The target was an HTH hxlR-type domain-containing protein from Bacteroidota.

Target sequence: MRKVTSVNFENEMLLHDFCNASKTLALISGRWKLSLLFALQENALTYSEFKKILPTVSDRVLSLQLKQLQDDLLLIKEKRADNTFYTLTNKGKGLHKIVTLLSNYDLNTAP

Starting minibinder sequence: SLMDFLQKLLSRLQKRLAQVQSKIKAAGGEDSPNVRKLKRLEAAIQEMIRIVKKMIKNWEEEMAEMKEAKQNQ

All structures and binding effects described here were predicted by computation, and none was measured in a laboratory.

## Candidate 1: E62Y

E62, on the binder's second helix, formed a salt bridge with target R31 and hydrogen bonds with target S35 and the backbone of W32. It also rested against R31 and W32. With E62Y, predicted binding was reduced, and the starting design remained the incumbent, the best design so far.

The candidate could not be placed reliably on the target. Tyrosine has no negative charge and is much bulkier than glutamate, so it probably could not reproduce that polar network.

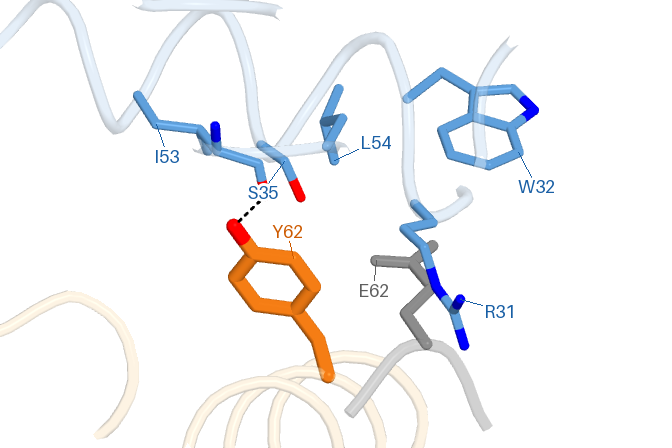
E62Y beside target R31, W32 and S35, with the old side chain in gray, the new one in orange and target residues in blue. Each close-up shows one of several predicted models, with close polar atoms joined by dashes; the description keeps to bonds found in a majority of the models.

## Candidate 2: F5M + Q19S + I45Y + K54S

On the binder's first helix, F5 lay against target F38, L95 and V99, while Q19 had no lasting partner. On the second, I45 met target F18 and K54 grazed target S29. The four changes together gave a poorer predicted binder and were dropped.

No dependable model of the complex emerged. Disturbing two hydrophobic contacts at once was a plausible cause, but no single change could be blamed.

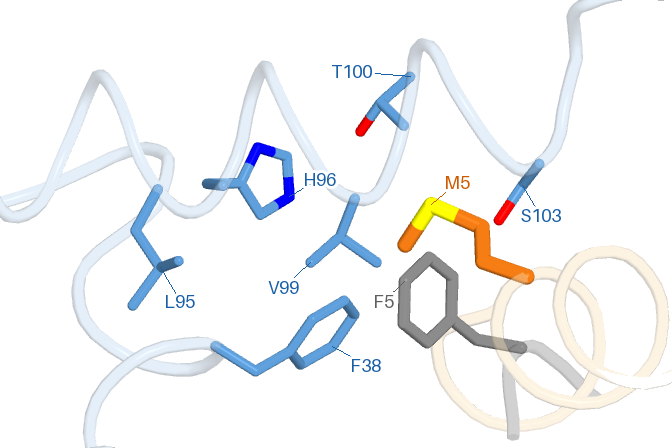
F5M near target F38, L95 and V99.

## Candidate 3: E61Q

Binder E61 made a salt bridge with target R31, and E61Q removed its charge while keeping roughly its shape. Predicted binding was essentially unchanged, so the incumbent stayed.

Glutamine only brushed R31, and elsewhere binder L41 lost contact with target L14. This salt bridge appeared to be worth little, as is common when water can solvate both charges.

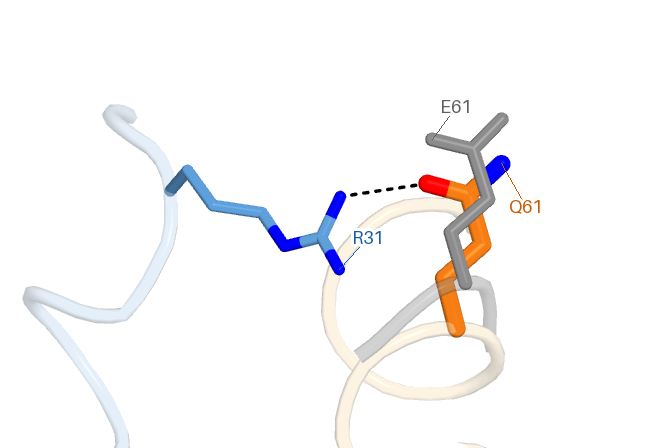
E61Q beside target R31.

## Candidate 4: L41V + E61R

These changes shortened binder L41, which sat against target L14, L15 and F18, and reversed the charge of binder E61, a partner of target R31. The modelled interaction was about as strong as before, and neither change was kept.

Valine reached the same target residues, and binder K37 gained a contact with target N11. The new arginine brought a positive charge close to R31. Unless the two changes offset each other, charge at position 61 mattered little.

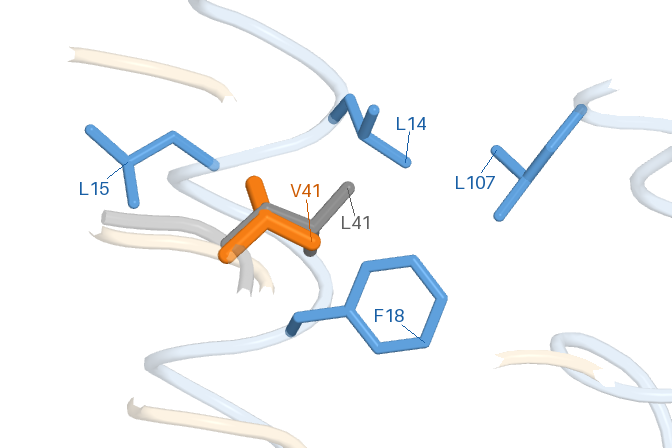
L41V among target L14, L15, F18 and L107.

## Candidate 5: R12L

R12, on the binder's first helix, leaned on target L102 and formed a hydrogen bond with target S103. Predicted affinity was higher with R12L, and this candidate became the incumbent.

Leucine kept the L102 contact and gave up the hydrogen bond. A compact nonpolar side chain probably suited this hydrophobic neighbor better than a flexible, charged one that is costly to draw out of water.

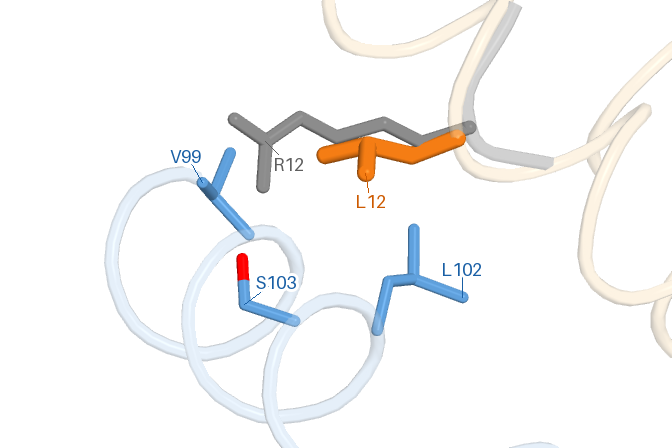
R12L next to target V99, L102 and S103.

## Candidate 6: I51L

Binder I51 touched target L25 and A26 from the second helix. I51L, which merely moved a branch in the side chain, improved predicted binding and was carried forward with R12L.

Leucine had the same partners, so the contacts did not explain the gain. Its greater preference for helices, or a subtly better fit, may have contributed.

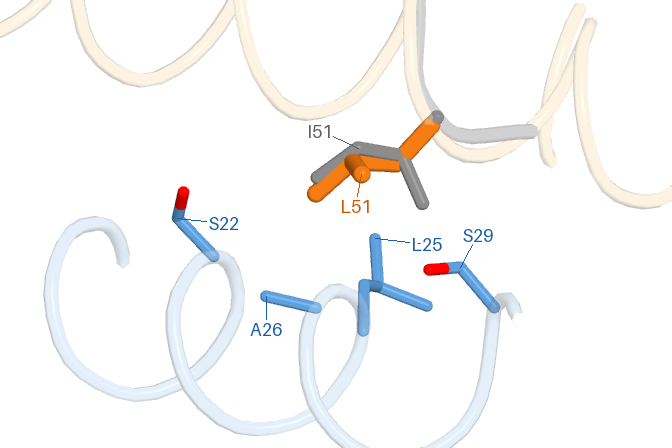
I51L facing target S22, L25, A26 and S29.

## Candidate 7: L12Q + Q19L + R40F + M66Y

In the incumbent, L12 contacted target L102, Q19 now reached target N108, R40 lay on target L15, and M66 met target W32 and L54. Changing all four weakened the modelled interaction, and the set was discarded.

Binder Q12 and F40 kept the old partners, L19 had no stable contact, and Y66 shifted to target P55 and T56. Restoring polarity beside L102 or leaving W32 and L54 could have been costly, although the effects could not be separated.

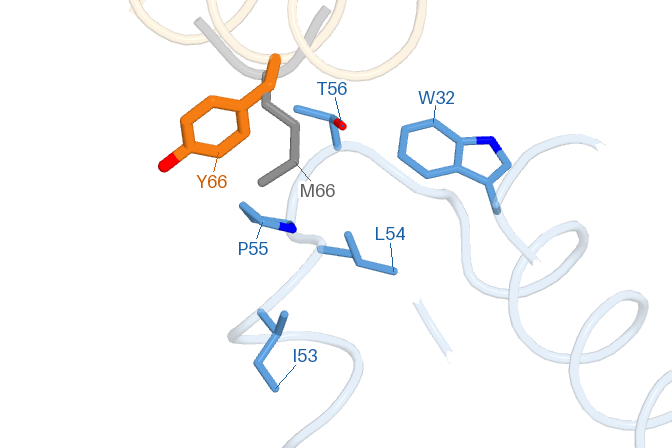
M66Y beside target W32, L54, P55 and T56.

## Candidate 8: F5V + M48F

Binder F5 rested on target L95 and V99, while binder M48 nestled among target F18, A21, S22 and L25. Shrinking the first and enlarging the second made predicted affinity far lower, and the incumbent stood.

The new contacts were unknown because the binder's placement was too uncertain. Valine may have been too short to reach its patch, and a rigid ring may not have fitted where methionine could bend. Either could have been responsible.

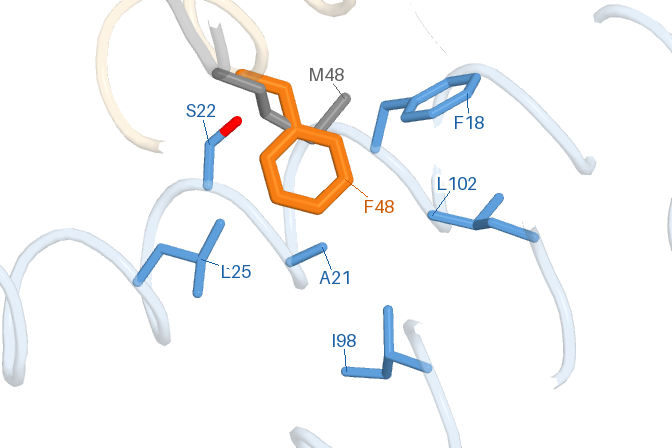
M48F among target F18, A21, S22 and L25.

## Candidate 9: R40I

Although charged, binder R40 had a nonpolar partner, target L15. R40I was expected neither to help nor to hurt appreciably, and it was not adopted.

Isoleucine also lay against L15. The carbon stretch of arginine apparently supplied what this contact needed, so a more hydrophobic residue offered no clear advantage.

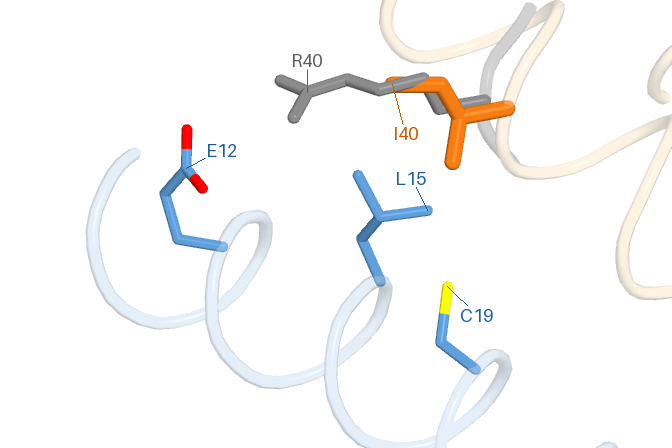
R40I near target E12, L15 and C19.

## Candidate 10: K37F + W59A

On the binder's second helix, K37 formed a salt bridge with target E12, and W59 only skimmed target S35. The pair of changes produced a better predicted binder, which took over as the incumbent.

F37 spread across target N11, L14 and L15, while A59 made no persistent contact. Binder M66 also picked up target P55, and binder M48 lost target F18. Trading a salt bridge for broader packing was a likely reason for the gain, but neither change was tested alone.

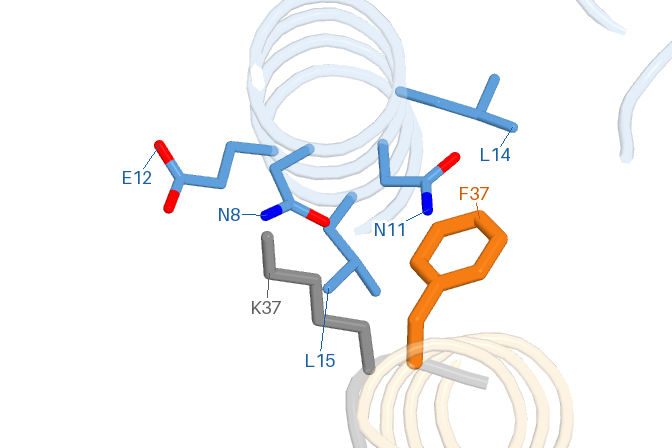
K37F beside target N11, E12, L14 and L15.

## Candidate 11: V20A

V20, on the binder's first helix, touched target L107. Trimming it with V20A left predicted affinity about level, and valine was retained.

Alanine scarcely reached L107, while binder Q19 gained a hydrogen bond to target D106. Either the valine contact was minor or the new bond compensated for it.

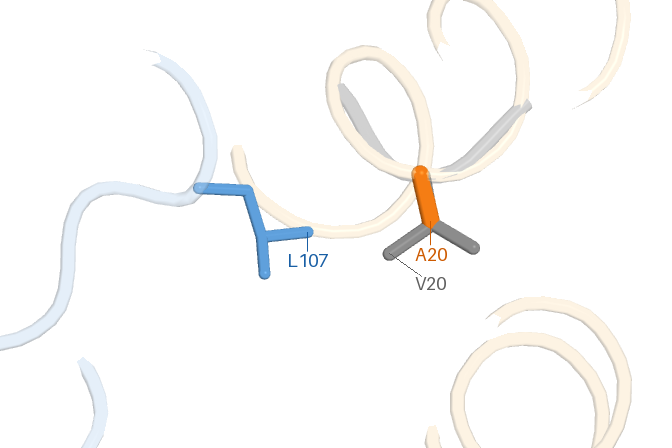
V20A next to target L107.

## Candidate 12: L9F + M66L

Binder L9 made only glancing contact with target L25, I98, V99 and L102. Binder M66 lay against the target loop residues W32, L54, P55 and T56. Together, L9F and M66L were expected to hurt and were left behind.

F9 engaged the residues that leucine had grazed, along with target L95, and binder M48 regained target F18. L66 lost P55. The ring may have crowded its site, or the branched leucine may have followed the loop less well than methionine. Added contacts did not guarantee a better prediction.

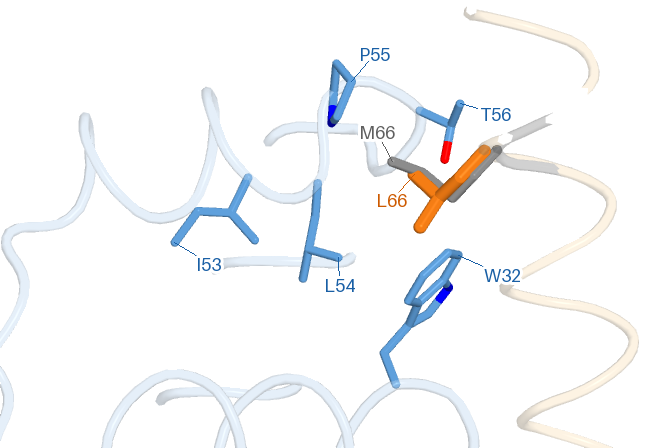
M66L against target W32, L54, P55 and T56.

## Candidate 13: L13Y

Binder L13 sat against target L102, and L13Y put a larger ring with a hydroxyl group in its place. Predicted binding was sharply reduced, so leucine stayed.

Tyrosine reached target L25 as well as L102, but its neighbors were disturbed. Binder L12 moved from L102 to target S103, binder R16 stopped packing against L102, and binder F5 lost target L95. The site seemed unable to take tyrosine without unsettling the first helix.

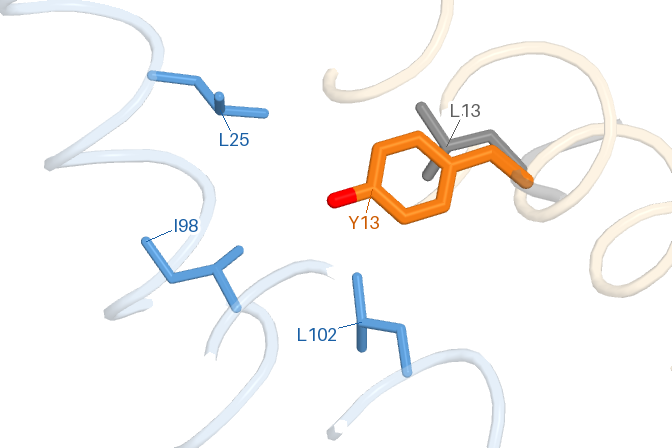
L13Y near target L25, I98 and L102.

## Candidate 14: L9M + L13K

Both changes faced a hydrophobic part of the target, where binder L9 lightly touched target L25, I98, V99 and L102, and binder L13 rested on L102. The modelled interaction became much weaker, and the candidate was rejected.

M9 met target V99 and S103, while K13 formed a hydrogen bond to the L102 backbone in place of leucine's packing. Binder R16 lost its own bond to that backbone, and binder F5 and L12 lost target L95 and L102, respectively. New contacts with target F18 and S22 did not compensate. Taken with L13Y, this suggested that position 13 needed a moderately sized nonpolar residue, though L9M may have shared the blame.

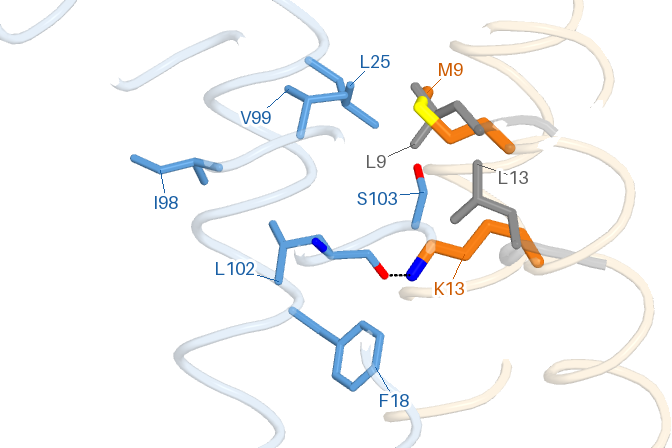
L9M + L13K among target L25, I98, V99, L102 and S103.

## Candidate 15: L41W + N58Q

Binder L41 contacted target L15 and F18. Farther along the same helix, N58 formed a hydrogen bond with the backbone of target S29 and lay against target R31. Enlarging both gave a far poorer predicted binder, which was set aside.

W41 added target L14 and Y105, but Q58 lost the hydrogen bond and hardly touched R31. Among other shifts, binder R16 lost its bond to the Y105 backbone, binder F37 lost L14, and binder M48 lost target A21. Tryptophan may have displaced its neighbors, and glutamine may have been too long for the S29 bond.

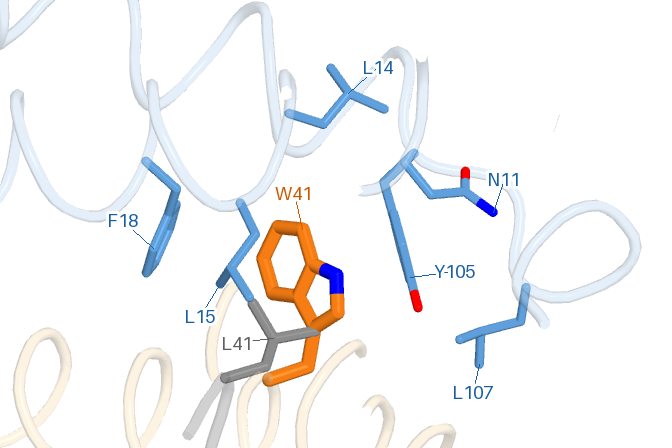
L41W among target L14, L15, F18 and Y105.

## Candidate 16: F5W + A44V + E61Y + E65L

Binder F5 lay on target F38, L95 and V99, and binder A44 just reached target F18 and S22. Binder E61 by now only grazed target R31, with which binder E65 formed a salt bridge. Predicted affinity was higher with the four changes, and all entered the new incumbent.

W5 kept the old partners and added target L34. V44 settled against target F18 and C19, Y61 against R31, and L65 against target W32 and T56. Binder F37 lost target L14, and binder M55 lost L34. Fuller coverage of nonpolar surface probably outweighed the losses, but the credit belonged to the group.

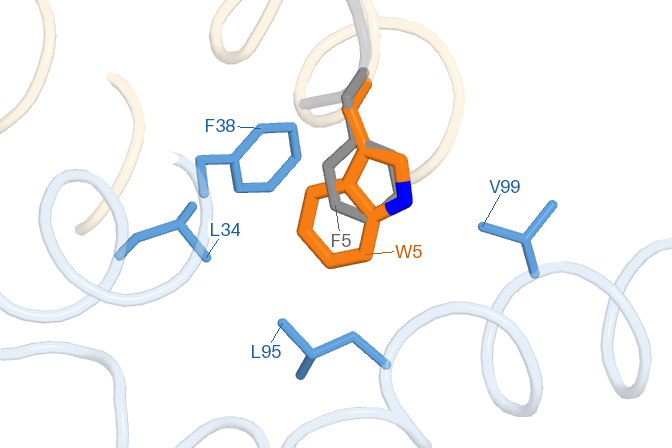
F5W beside target L34, F38, L95 and V99.

## Candidate 17: Y61E

Binder Y61 lay along target R31, and Y61E restored the starting glutamate. Predicted binding showed no clear change, so the incumbent kept its tyrosine.

Glutamate made only slight contact with R31, and binder R16 lost a hydrogen bond to the backbone of target S103. Position 61 again appeared tolerant, suggesting that the previous gain came mainly from one or more of F5W, A44V and E65L.

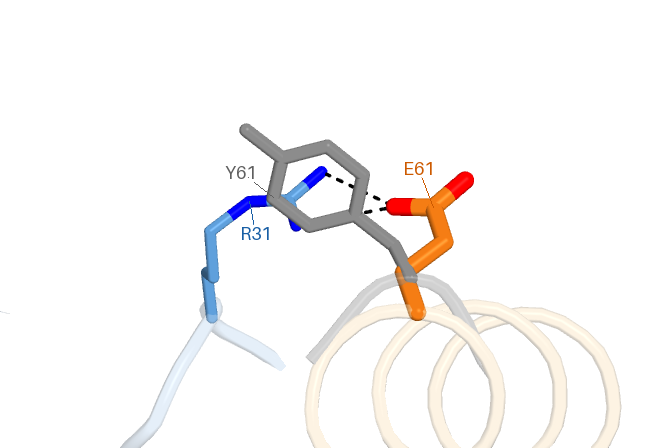
Y61E beside target R31.

## The best design and what the target favored

Candidate 16 was the best overall, a far better predicted binder than the starting design, with a confidently modelled interface. It carried F5W + R12L + K37F + A44V + I51L + W59A + E61Y + E65L.

Final sequence: SLMDWLQKLLSLLQKRLAQVQSKIKAAGGEDSPNVRFLKRLEAVIQEMIRLVKKMIKNAEYEMALMKEAKQNQ

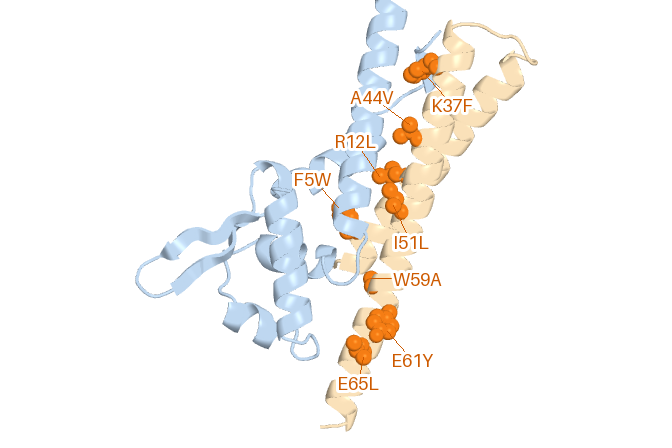
The whole final complex, with the target in pale blue, the binder in pale orange and side chains that differed from the start as orange spheres.

The predictions favored two binder helices presenting hydrophobic side chains sized to their sites. On the first, this meant a large aromatic residue at position 5 against target L34, F38, L95 and V99, although that position was only varied alongside others. Leucines at 9, 12 and 13 gathered around target L102, and binder R16 formed hydrogen bonds with the nearby target backbone.

On the second helix, the favored design placed phenylalanine at 37 by target N11. Nonaromatic hydrophobic residues at 41, 44, 45, 48, 51 and 55 followed the target surface from L15 and F18 to L25 and S29, with leucine preferred over isoleucine at 51. Beyond them, binder N58 and E62 supplied hydrogen bonds around target S29, R31, W32 and S35, while binder L65 and the flexible M66 covered the target loops. Positions 20, 40 and especially 61 tolerated substitution.

The predictions argued most directly against tyrosine at binder position 13 or 62. Combined changes also cast doubt on a charge at 13, rings at 41 or 48, a small residue at 5, and replacing N58 or M66. Overall, they favored adding nonpolar contact where there was room, while preserving the packing around target L102 and the hydrogen bonds made by binder N58 and E62.